# Side-chain swaps in a nanobody against a halobacterial protein

The target is a sugar metabolism cluster protein from Halobacteria.

Target sequence: MAGPLELNRAVPGGRVEMFAILDASYPGGWFYRFQYYHPEDGEILRYDNAHDDDTLGNHHRHVADGEDTALAFQSLVAHVSLFFTEIARIIEETPHD

Starting nanobody, numbered sequentially along the chain: EVQLVESGGGVVQPGRSLRLSCAASGFLFSLTNMHWVRQAPGKGLEWIGNIIAELPPEYNPSLKSLVTISRDDSTNTLYLQMNSLRAEDTAIYYCARGRGFGKTIQSLGSIASWGKGTLVTVSS

Modelled complex:
Amino acid sequence: MAGPLELNRAVPGGRVEMFAILDASYPGGWFYRFQYYHPEDGEILRYDNAHDDDTLGNHHRHVADGEDTALAFQSLVAHVSLFFTEIARIIEETPHD
Amino acid sequence: EVQLVESGGGVVQPGRSLRLSCAASGFLFSLTNMHWVRQAPGKGLEWIGNIIAELPPEYNPSLKSLVTISRDDSTNTLYLQMNSLRAEDTAIYYCARGRGFGKTIQSLGSIASWGKGTLVTVSS
């Protein structure tokens, strides 16, 4: 897969900001960060592999008001799909007025 | 309710091109991995490819030279462009909504819901 991913898009409940850069020195061959956040209320969900974490391993999931967890990485496409699915679930479970 | 409605099928001569459309509703299309799948008469399902976000589409290697997948998130529409059609491309073509989880995105197991399909017949 060639070329970087760069995405900034409004969605219900906030914004999605994502990047991925091909880099063999990073876990999975990509350096990435996917964020879903509310401009006023802060980060809701994040996937990244940017830092060492002996507890969580190489690929991390951070959620507001919850415990951080480890992720399995299969491919960039699969990771984006998983992230979007979580956002969609959060949107469906959260009232929007 | 989730709805996926394919259109653009019909009878076409060998060597011609055809564009299929899929109108989607009832879910957050722009946040969804979308697939095309086909089934030739008397054969199993064959995954064609998928597309998500701003990433390049992924394709079944055996079909990559024949097809192009695109999407328009402003109209909730998925497209399949097929070129240089052959009799063996006669099939029912399905639009499909992907699950967001699972280990393999290039498999039929990653599909959450299906359209009813549109028939493409390539006359010999």

All structures and outcomes here come from computation, and none has been measured in an experiment.

## Round 1: T104N and I105T

Q: What happens when the binder's CDR3 takes the swaps T104N and I105T?

A: The pair is favored by the calculation over the starting design and becomes the incumbent. Binder Ile105 lies against target Val77 and Ala78, while the smaller threonine keeps only Ala78. Position 104 has no lasting contact before or after, so the contacts do not explain the gain.

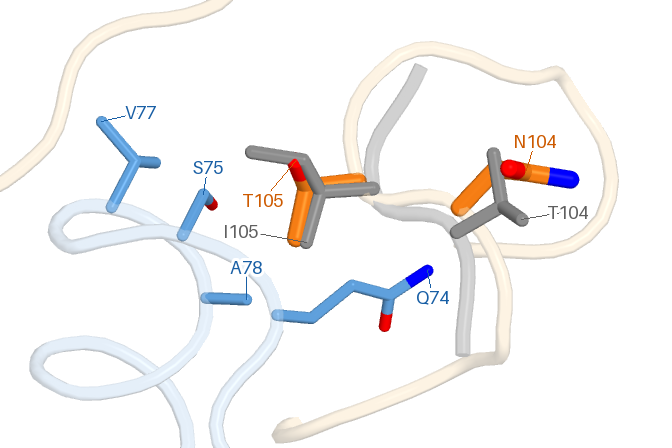
I105T and T104N near target Gln74, Val77 and Ala78, with old side chains in gray, new ones in orange and target residues in blue. The close-ups each come from a single predicted structure, whose polar contacts are dashed; the discussion ignores those that don't recur across predictions.

## Round 2: N33L

Q: How does N33L, in CDR1, compare with the incumbent?

A: It is expected to help greatly, and it is carried forward. Binder Asn33 only grazes Val77 and Ser81 on the target helix, whereas leucine settles against Ser81. Leucine is similar in size but nonpolar, so it probably fills this space without the cost of burying an unpaired amide.

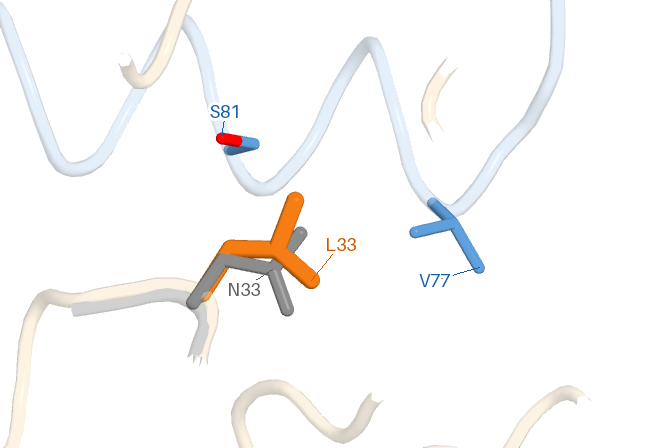
N33L beside target Val77 and Ser81.

## Round 3: E58R and G100V

Q: What follows from pairing E58R in CDR2 with G100V in CDR3?

A: The calculation strongly disfavors the pair, and the incumbent stays. Binder Arg58 rests on target Val77, as the glutamate does. Val100 leans on target Leu82 but gives up the glycine's backbone hydrogen bonds to Ser81 and Leu82. Binder Thr105, which reaches target Val77 in the incumbent, also loses that contact. A displaced CDR3 may be responsible, though the charge reversal could contribute.

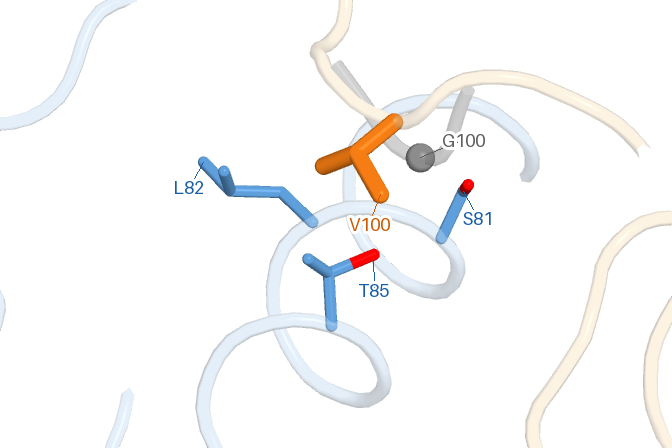
G100V with target Ser81, Leu82 and Thr85.

## Round 4: S30Q and E54R

Q: How does the binder fare with S30Q in CDR1 and E54R in CDR2?

A: These swaps are expected to hurt badly and are dropped. In the incumbent, Ser30 makes a backbone hydrogen bond to target Arg9, and Glu54 brushes the target strand from Leu5 to Leu7. The variant cannot be placed reliably. An arginine near target Arg9 might be repelled, but neither swap is tested alone.

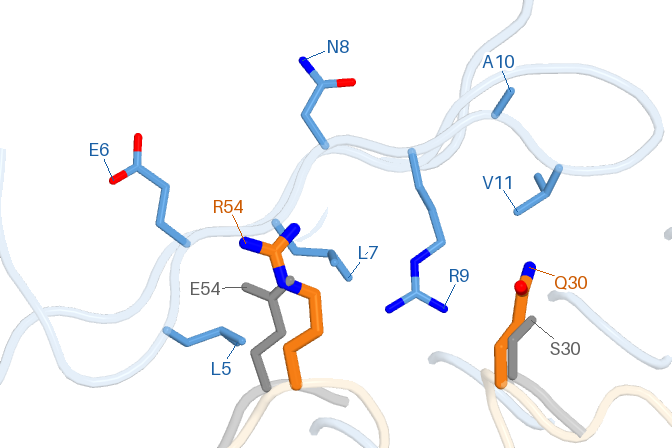
E54R and S30Q laid onto the incumbent's pose, along target Leu5 to Val11.

## Round 5: L31W, L55M, E58N and T105W

Q: What is the effect of L31W, L55M, E58N and T105W, spread over all three binder loops?

A: The set is heavily disfavored and is not kept. In the incumbent, Leu31 meets target Phe84, Ile87 and Ala88, and Leu55 nestles among target Leu5, Leu76, Val77 and Val80. Binder Glu58 and Thr105 both touch target Val77. No trustworthy arrangement emerges for the variant, perhaps because two tryptophans are too bulky to lie against the helix.

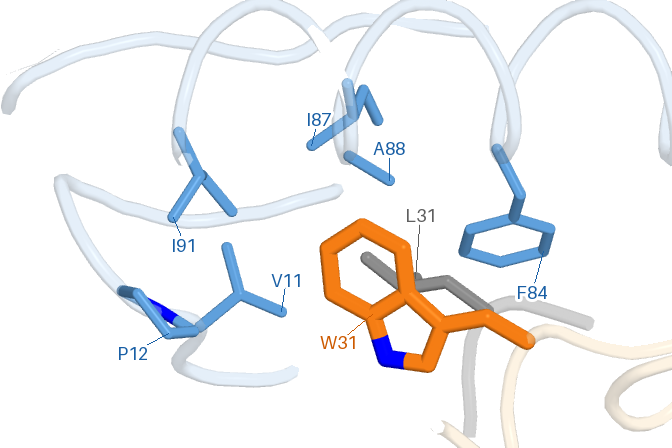
L31W with target Phe84, Ile87, Ala88 and Ile91.

## Round 6: L28I, L33N, L55F and T105I

Q: What if L28I and L55F accompany the reversions L33N and T105I?

A: The combination is expected to hurt severely, so the incumbent holds. It alters binder Leu28, which covers target Ala88 and Ile91, along with Leu55 in its hydrophobic cluster and Thr105 on the helix. The new contacts are too uncertain to describe. Undoing the large gain from Leu33 plausibly accounts for part of the loss.

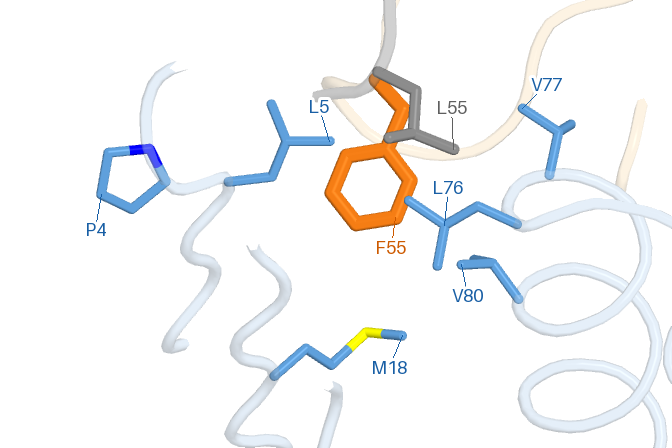
L55F among target Leu5, Met18, Leu76, Val77 and Val80.

## Round 7: L31M, E54V, L55M and G102L

Q: Where do four nonpolar replacements, L31M, E54V, L55M and G102L, leave the design?

A: They are disfavored by the calculation and set aside. Binder Val54 gains packing on the target strand, Met18 and Val80, and Met55 keeps the leucine's partners. Met31 trades target Ala88 for Val11, while Leu102 only skims the surface. Elsewhere, binder Leu28 leaves target Ile91, and both Leu33 and Gly100 lose target Ser81. These losses along the helix may outweigh the added packing.

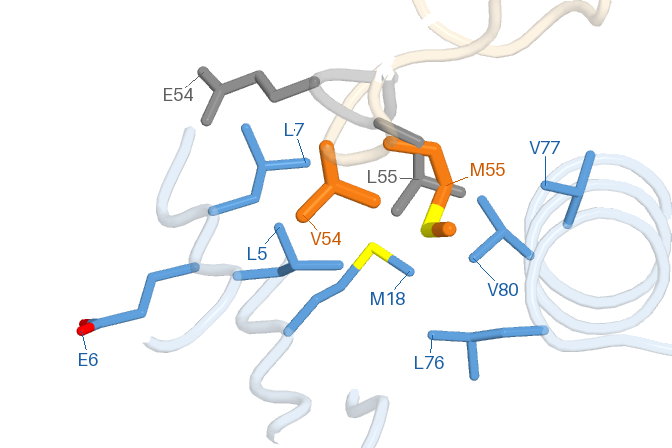
L55M and E54V near target Leu5, Leu7, Met18 and Val80.

## Round 8: G98D, F101T, K103P and T105I

Q: How does CDR3 respond to G98D, F101T, K103P and T105I?

A: This set is expected to help, and all four swaps enter the incumbent. Binder Asp98 now lightly touches target Ser81, Thr101 grazes target Leu82, Thr85 and Arg89, and Ile105 keeps target Val77 and Ala78. Pro103 gives up the lysine's contact with target Gln74, and Gly100 loses its bond to target Ser81. The contacts offer no clear explanation, although proline may stiffen the loop and isoleucine may better suit its nonpolar partners.

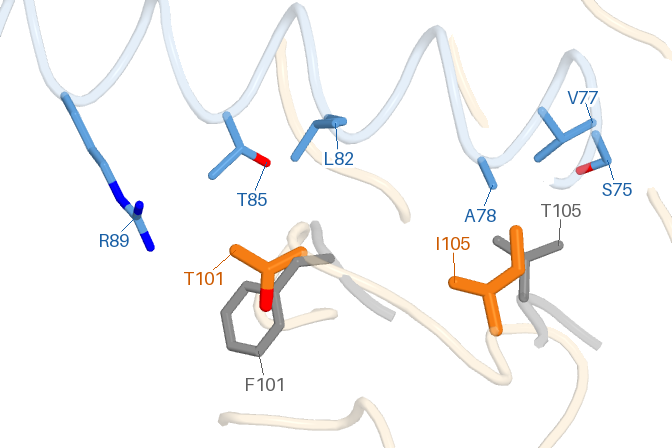
T105I and F101T with target Val77, Ala78, Leu82, Thr85 and Arg89.

## Round 9: L28M, E54L, D98S and G100H

Q: What comes of combining L28M, E54L, D98S and G100H?

A: The variant is strongly disfavored and goes no further. Binder Met28 adds target Pro12, Leu54 reaches target Leu5, Glu6, Met18 and Phe34, and His100 lies against target Thr85. However, Ser98 makes no stable contact, binder Ser30 loses its bond to target Arg9, and Leu55 loses target Leu5. As in round 7, a hydrophobic residue at position 54 gains packing while established contacts slip, though the cause is not isolated.

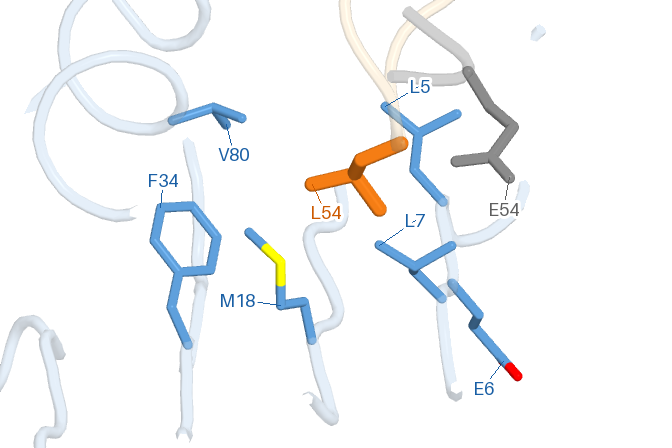
E54L with target Leu5, Glu6, Met18 and Phe34.

## Round 10: L31V and E58L

Q: What do L31V in CDR1 and E58L in CDR2 do together?

A: They are expected to hurt a great deal, and neither is retained. Binder Leu31 sits on target Phe84 and Ala88, and Glu58 on target Val77, but the variant has no dependable pose for comparison. Valine may be too short to span the leucine's patch, or the glutamate's charge may matter.

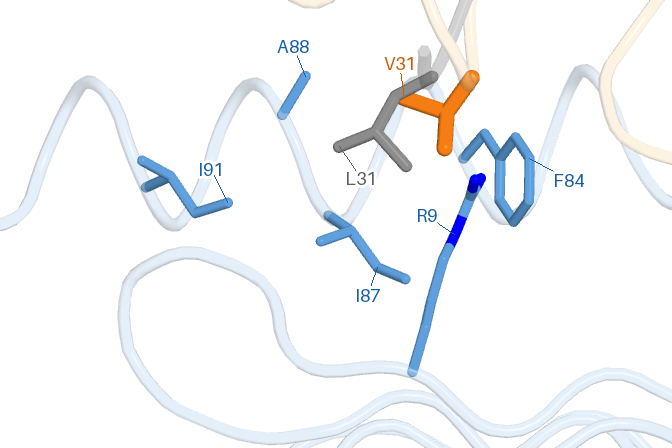
L31V laid onto the incumbent's pose, near target Phe84, Ile87 and Ala88.

## Round 11: L31I and L55I

Q: What happens when two binder leucines become their isomer, through L31I and L55I?

A: The calculation disfavors this by a wide margin, so both leucines stay. Ile31 holds target Phe84 but loses Ala88. Ile55 keeps target Leu5 and Val80 and adds Met1, but loses Leu76 and Val77. Hydrophobicity hardly changes, which points to shape: isoleucine branches closer to the backbone and seems to fit the helix less well at one or both sites.

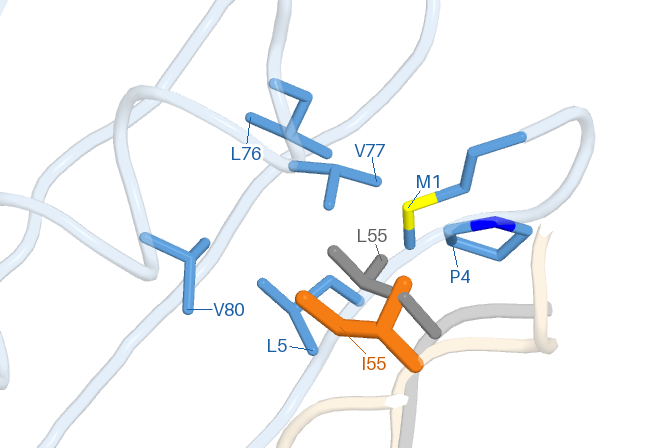
L55I among target Met1, Leu5, Leu76, Val77 and Val80.

## Round 12: L31Y, N50E, I52L and L55I

Q: How does L31Y fare alongside the CDR2 swaps N50E, I52L and L55I?

A: Together they are expected to hurt sharply, leaving the incumbent in place. The binder docks differently, with Ile55 leaving the leucine's cluster for target Val11, Pro12, Phe84 and Ile87. Position 52 trades target Val80 and Ser81 for Leu7, and Glu50 merely brushes target Ala10. Binder Tyr31 hydrogen-bonds to target Ser81, which apparently does not make up for the original fit.

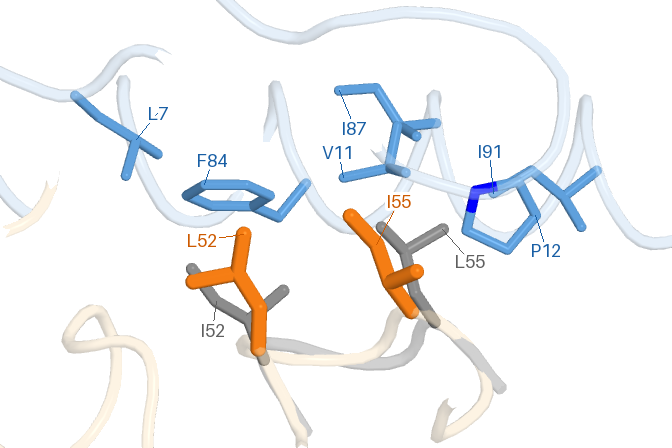
L55I and I52L, with the old binder laid onto the new pose, near target Leu7, Val11, Pro12 and Phe84.

## Round 13: R99Q and G100Y

Q: What is the result of the neighboring CDR3 swaps R99Q and G100Y?

A: The pair is disfavored and is not adopted. Binder position 99 only grazes target Thr85 in either form. Tyr100 keeps the backbone bond to Thr85 and adds packing on target Ala78, Ser81 and Leu82. The contacts do not account for the decline, and they show that a larger footprint need not be a better one.

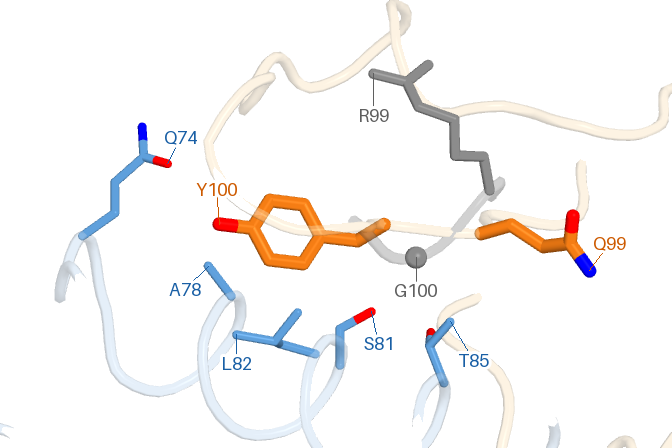
G100Y and R99Q with target Ala78, Ser81, Leu82 and Thr85.

## Round 14: Q106P, S107G, S110Y and I111F

Q: What about Q106P, S107G, S110Y and I111F, further along CDR3?

A: The group is expected to hurt, and the incumbent stands. None of these positions touches the target consistently, before or after. Yet binder Ile105 loses target Val77 while binder Leu33 picks it up, suggesting an indirect effect through the shape of the loop.

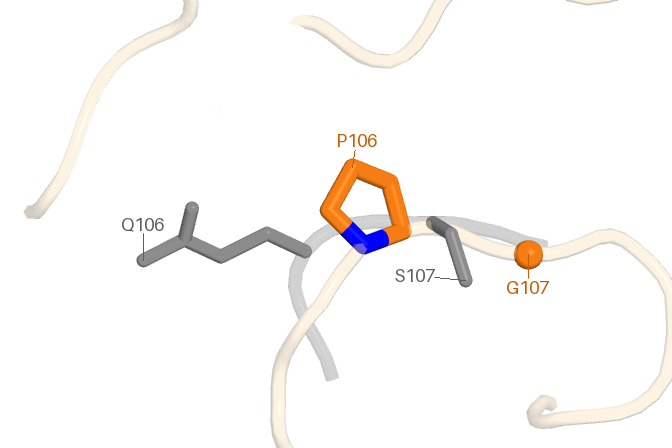
Q106P and S107G, with no target residue close enough to be drawn.

## Round 15: L55F

Q: How does L55F, in CDR2, perform alone?

A: It is disfavored by the calculation, so Leu55 remains. The phenylalanine keeps target Leu5 and Val80 and reaches Met18, but lets go of Leu76 and Val77. Leucine bridges the target's strand and helix, and a larger, flat ring appears less able to fit the helix side of that cluster.

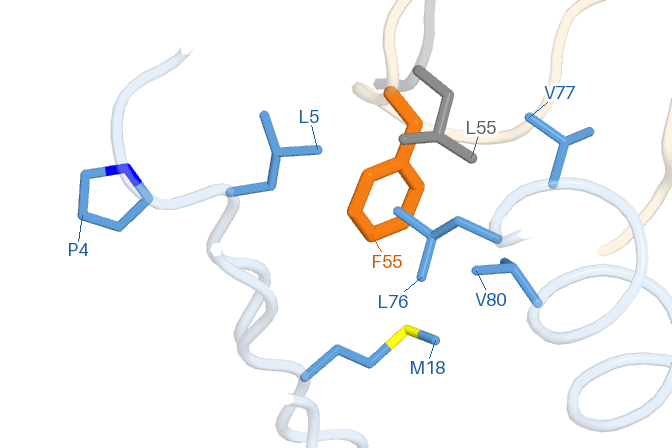
L55F with target Leu5, Met18, Leu76, Val77 and Val80.

## Round 16: L31N, L55M, T101V and I105L

Q: How do L31N, L55M, T101V and I105L compare with the incumbent?

A: They are expected to hurt greatly and are discarded. Three of the replaced binder residues, Leu31, Leu55 and Ile105, lie on nonpolar target surface, and the variant finds no convincing pose. Putting a polar asparagine against target Phe84 and Ala88 is a plausible cause, but it cannot be separated from the other swaps.

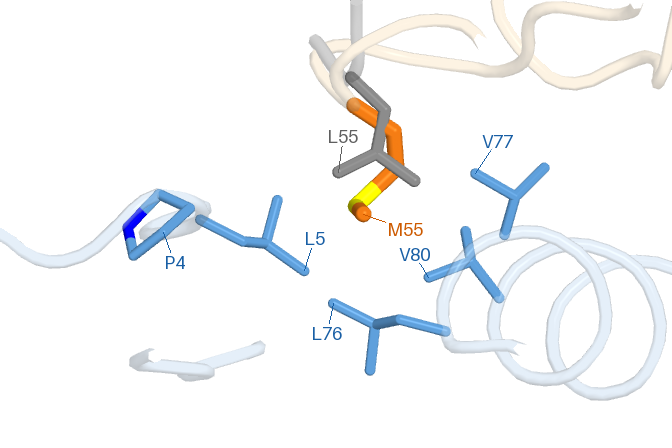
L55M near target Leu5, Leu76, Val77 and Val80.

## Round 17: G100T

Q: What does G100T, in CDR3, do by itself?

A: The calculation is essentially indifferent, and the incumbent keeps Gly100. Threonine preserves the backbone bond to target Thr85, hydrogen-bonds to Ser81 and rests against Ser81 and Leu82. Binder Leu28 and Leu31 also reach target Pro12 and Val11, respectively, and binder Arg99 forms a salt bridge with target Glu92. There is evidently room for a side chain here, though why the extra contacts bring no gain is unclear.

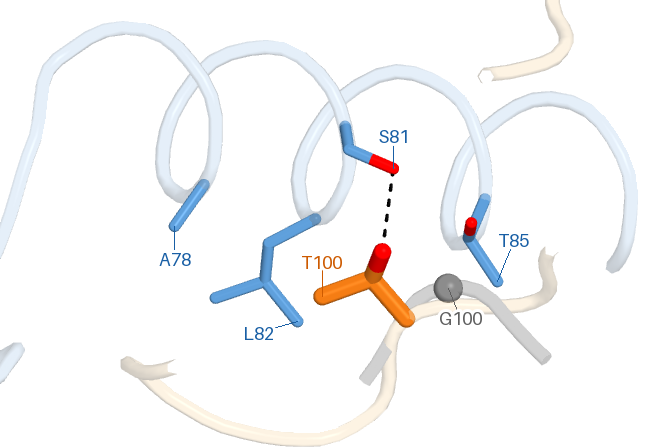
G100T with target Ala78, Ser81, Leu82 and Thr85.

## Round 18: D98H and G100T

Q: What happens when G100T comes with D98H?

A: This pair is disfavored, and neither swap is kept. Binder His98 grazes target Ser81 as the aspartate does, while Thr100 lies against target Thr85 without the backbone bond. Because G100T alone is neutral, D98H is the likely cause in this pairing, perhaps by shifting the loop.

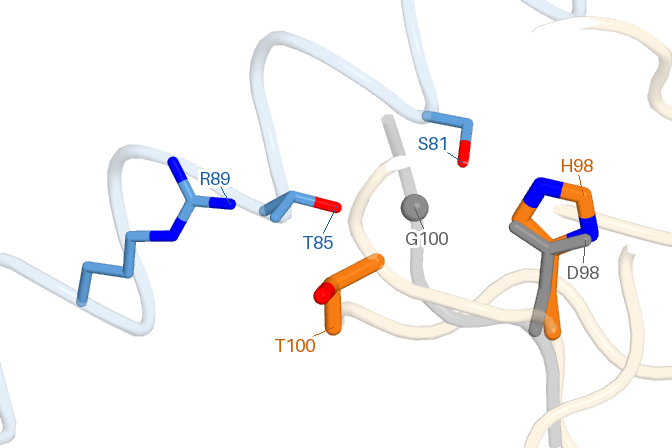
G100T and D98H near target Ser81, Thr85 and Arg89.

## Round 19: A53M

Q: What is the effect of lengthening a CDR2 side chain with A53M?

A: The swap is expected to hurt, so Ala53 stays. Methionine keeps target Phe84 and extends to Leu7 and Arg9, while binder Pro56 gains target Met1. However, binder Ser30 loses its bond to target Arg9, and Leu55 loses target Leu76. The longer side chain probably pushes its neighbors out of position.

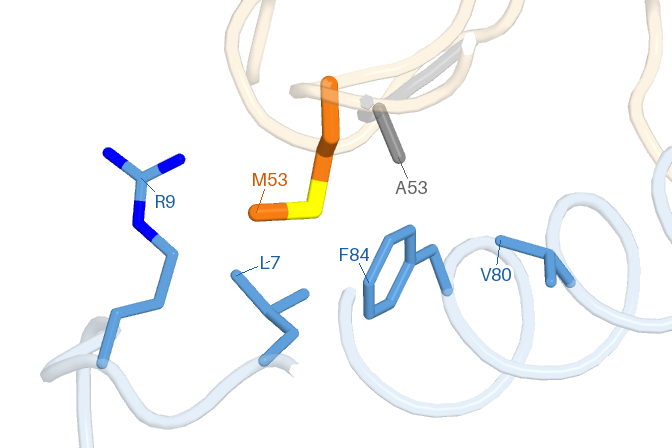
A53M with target Leu7, Arg9, Val80 and Phe84.

## The resulting design: N33L, G98D, F101T, K103P and T104N

The best design overall is the incumbent from round 8, which the calculation favors strongly over the start and models with a confident interface. It carries T104N from round 1, N33L from round 2, and G98D, F101T and K103P from round 8. Position 105 has returned to isoleucine.

Final sequence: EVQLVESGGGVVQPGRSLRLSCAASGFLFSLTLMHWVRQAPGKGLEWIGNIIAELPPEYNPSLKSLVTISRDDSTNTLYLQMNSLRAEDTAIYYCARDRGTGPNIQSLGSIASWGKGTLVTVSS

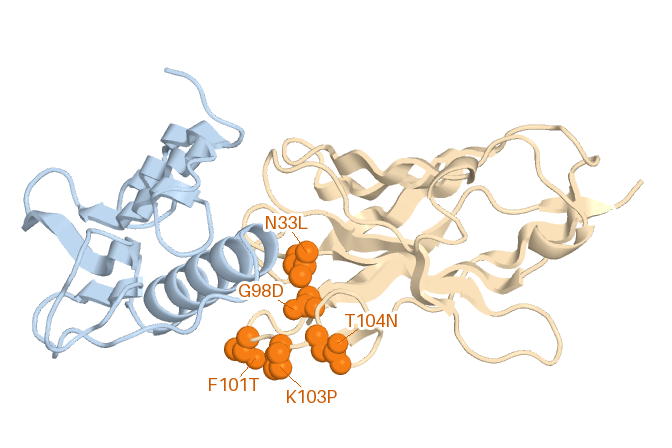
The whole final complex, with the target in pale blue, the binder in pale orange and side chains that differ from the start as orange spheres.

## What this target wants from a binder

The predictions favor closely fitted aliphatic side chains along the target helix from Leu76 to Ile91. In CDR1, Leu28 covers target Ala88 and Ile91, Leu31 covers Phe84 and Ala88, and Leu33 meets Ser81. Leucine in place of asparagine at position 33 is the one gain traced to a single swap.

In CDR2, Ile52 and a small Ala53 gather around target Phe84, Glu58 rests on target Val77, and Leu55 joins target Leu5 to Leu76, Val77 and Val80. In CDR3, Ile105 covers target Val77 and Ala78, where threonine also serves. The modelled polar links run from binder Ser30 and framework Asp73 to target Arg9, and from the backbone at position 100, either glycine or threonine, to target Thr85.

The predictions argue against extra bulk at binder positions 53 and 55, and probably against histidine at 98. Every variant that replaces Leu31, Glu54 or Glu58 is also disfavored, though always in company with other swaps. Above all, they favor preserving the existing fit along the helix and the bond to target Arg9 over adding contacts at their expense.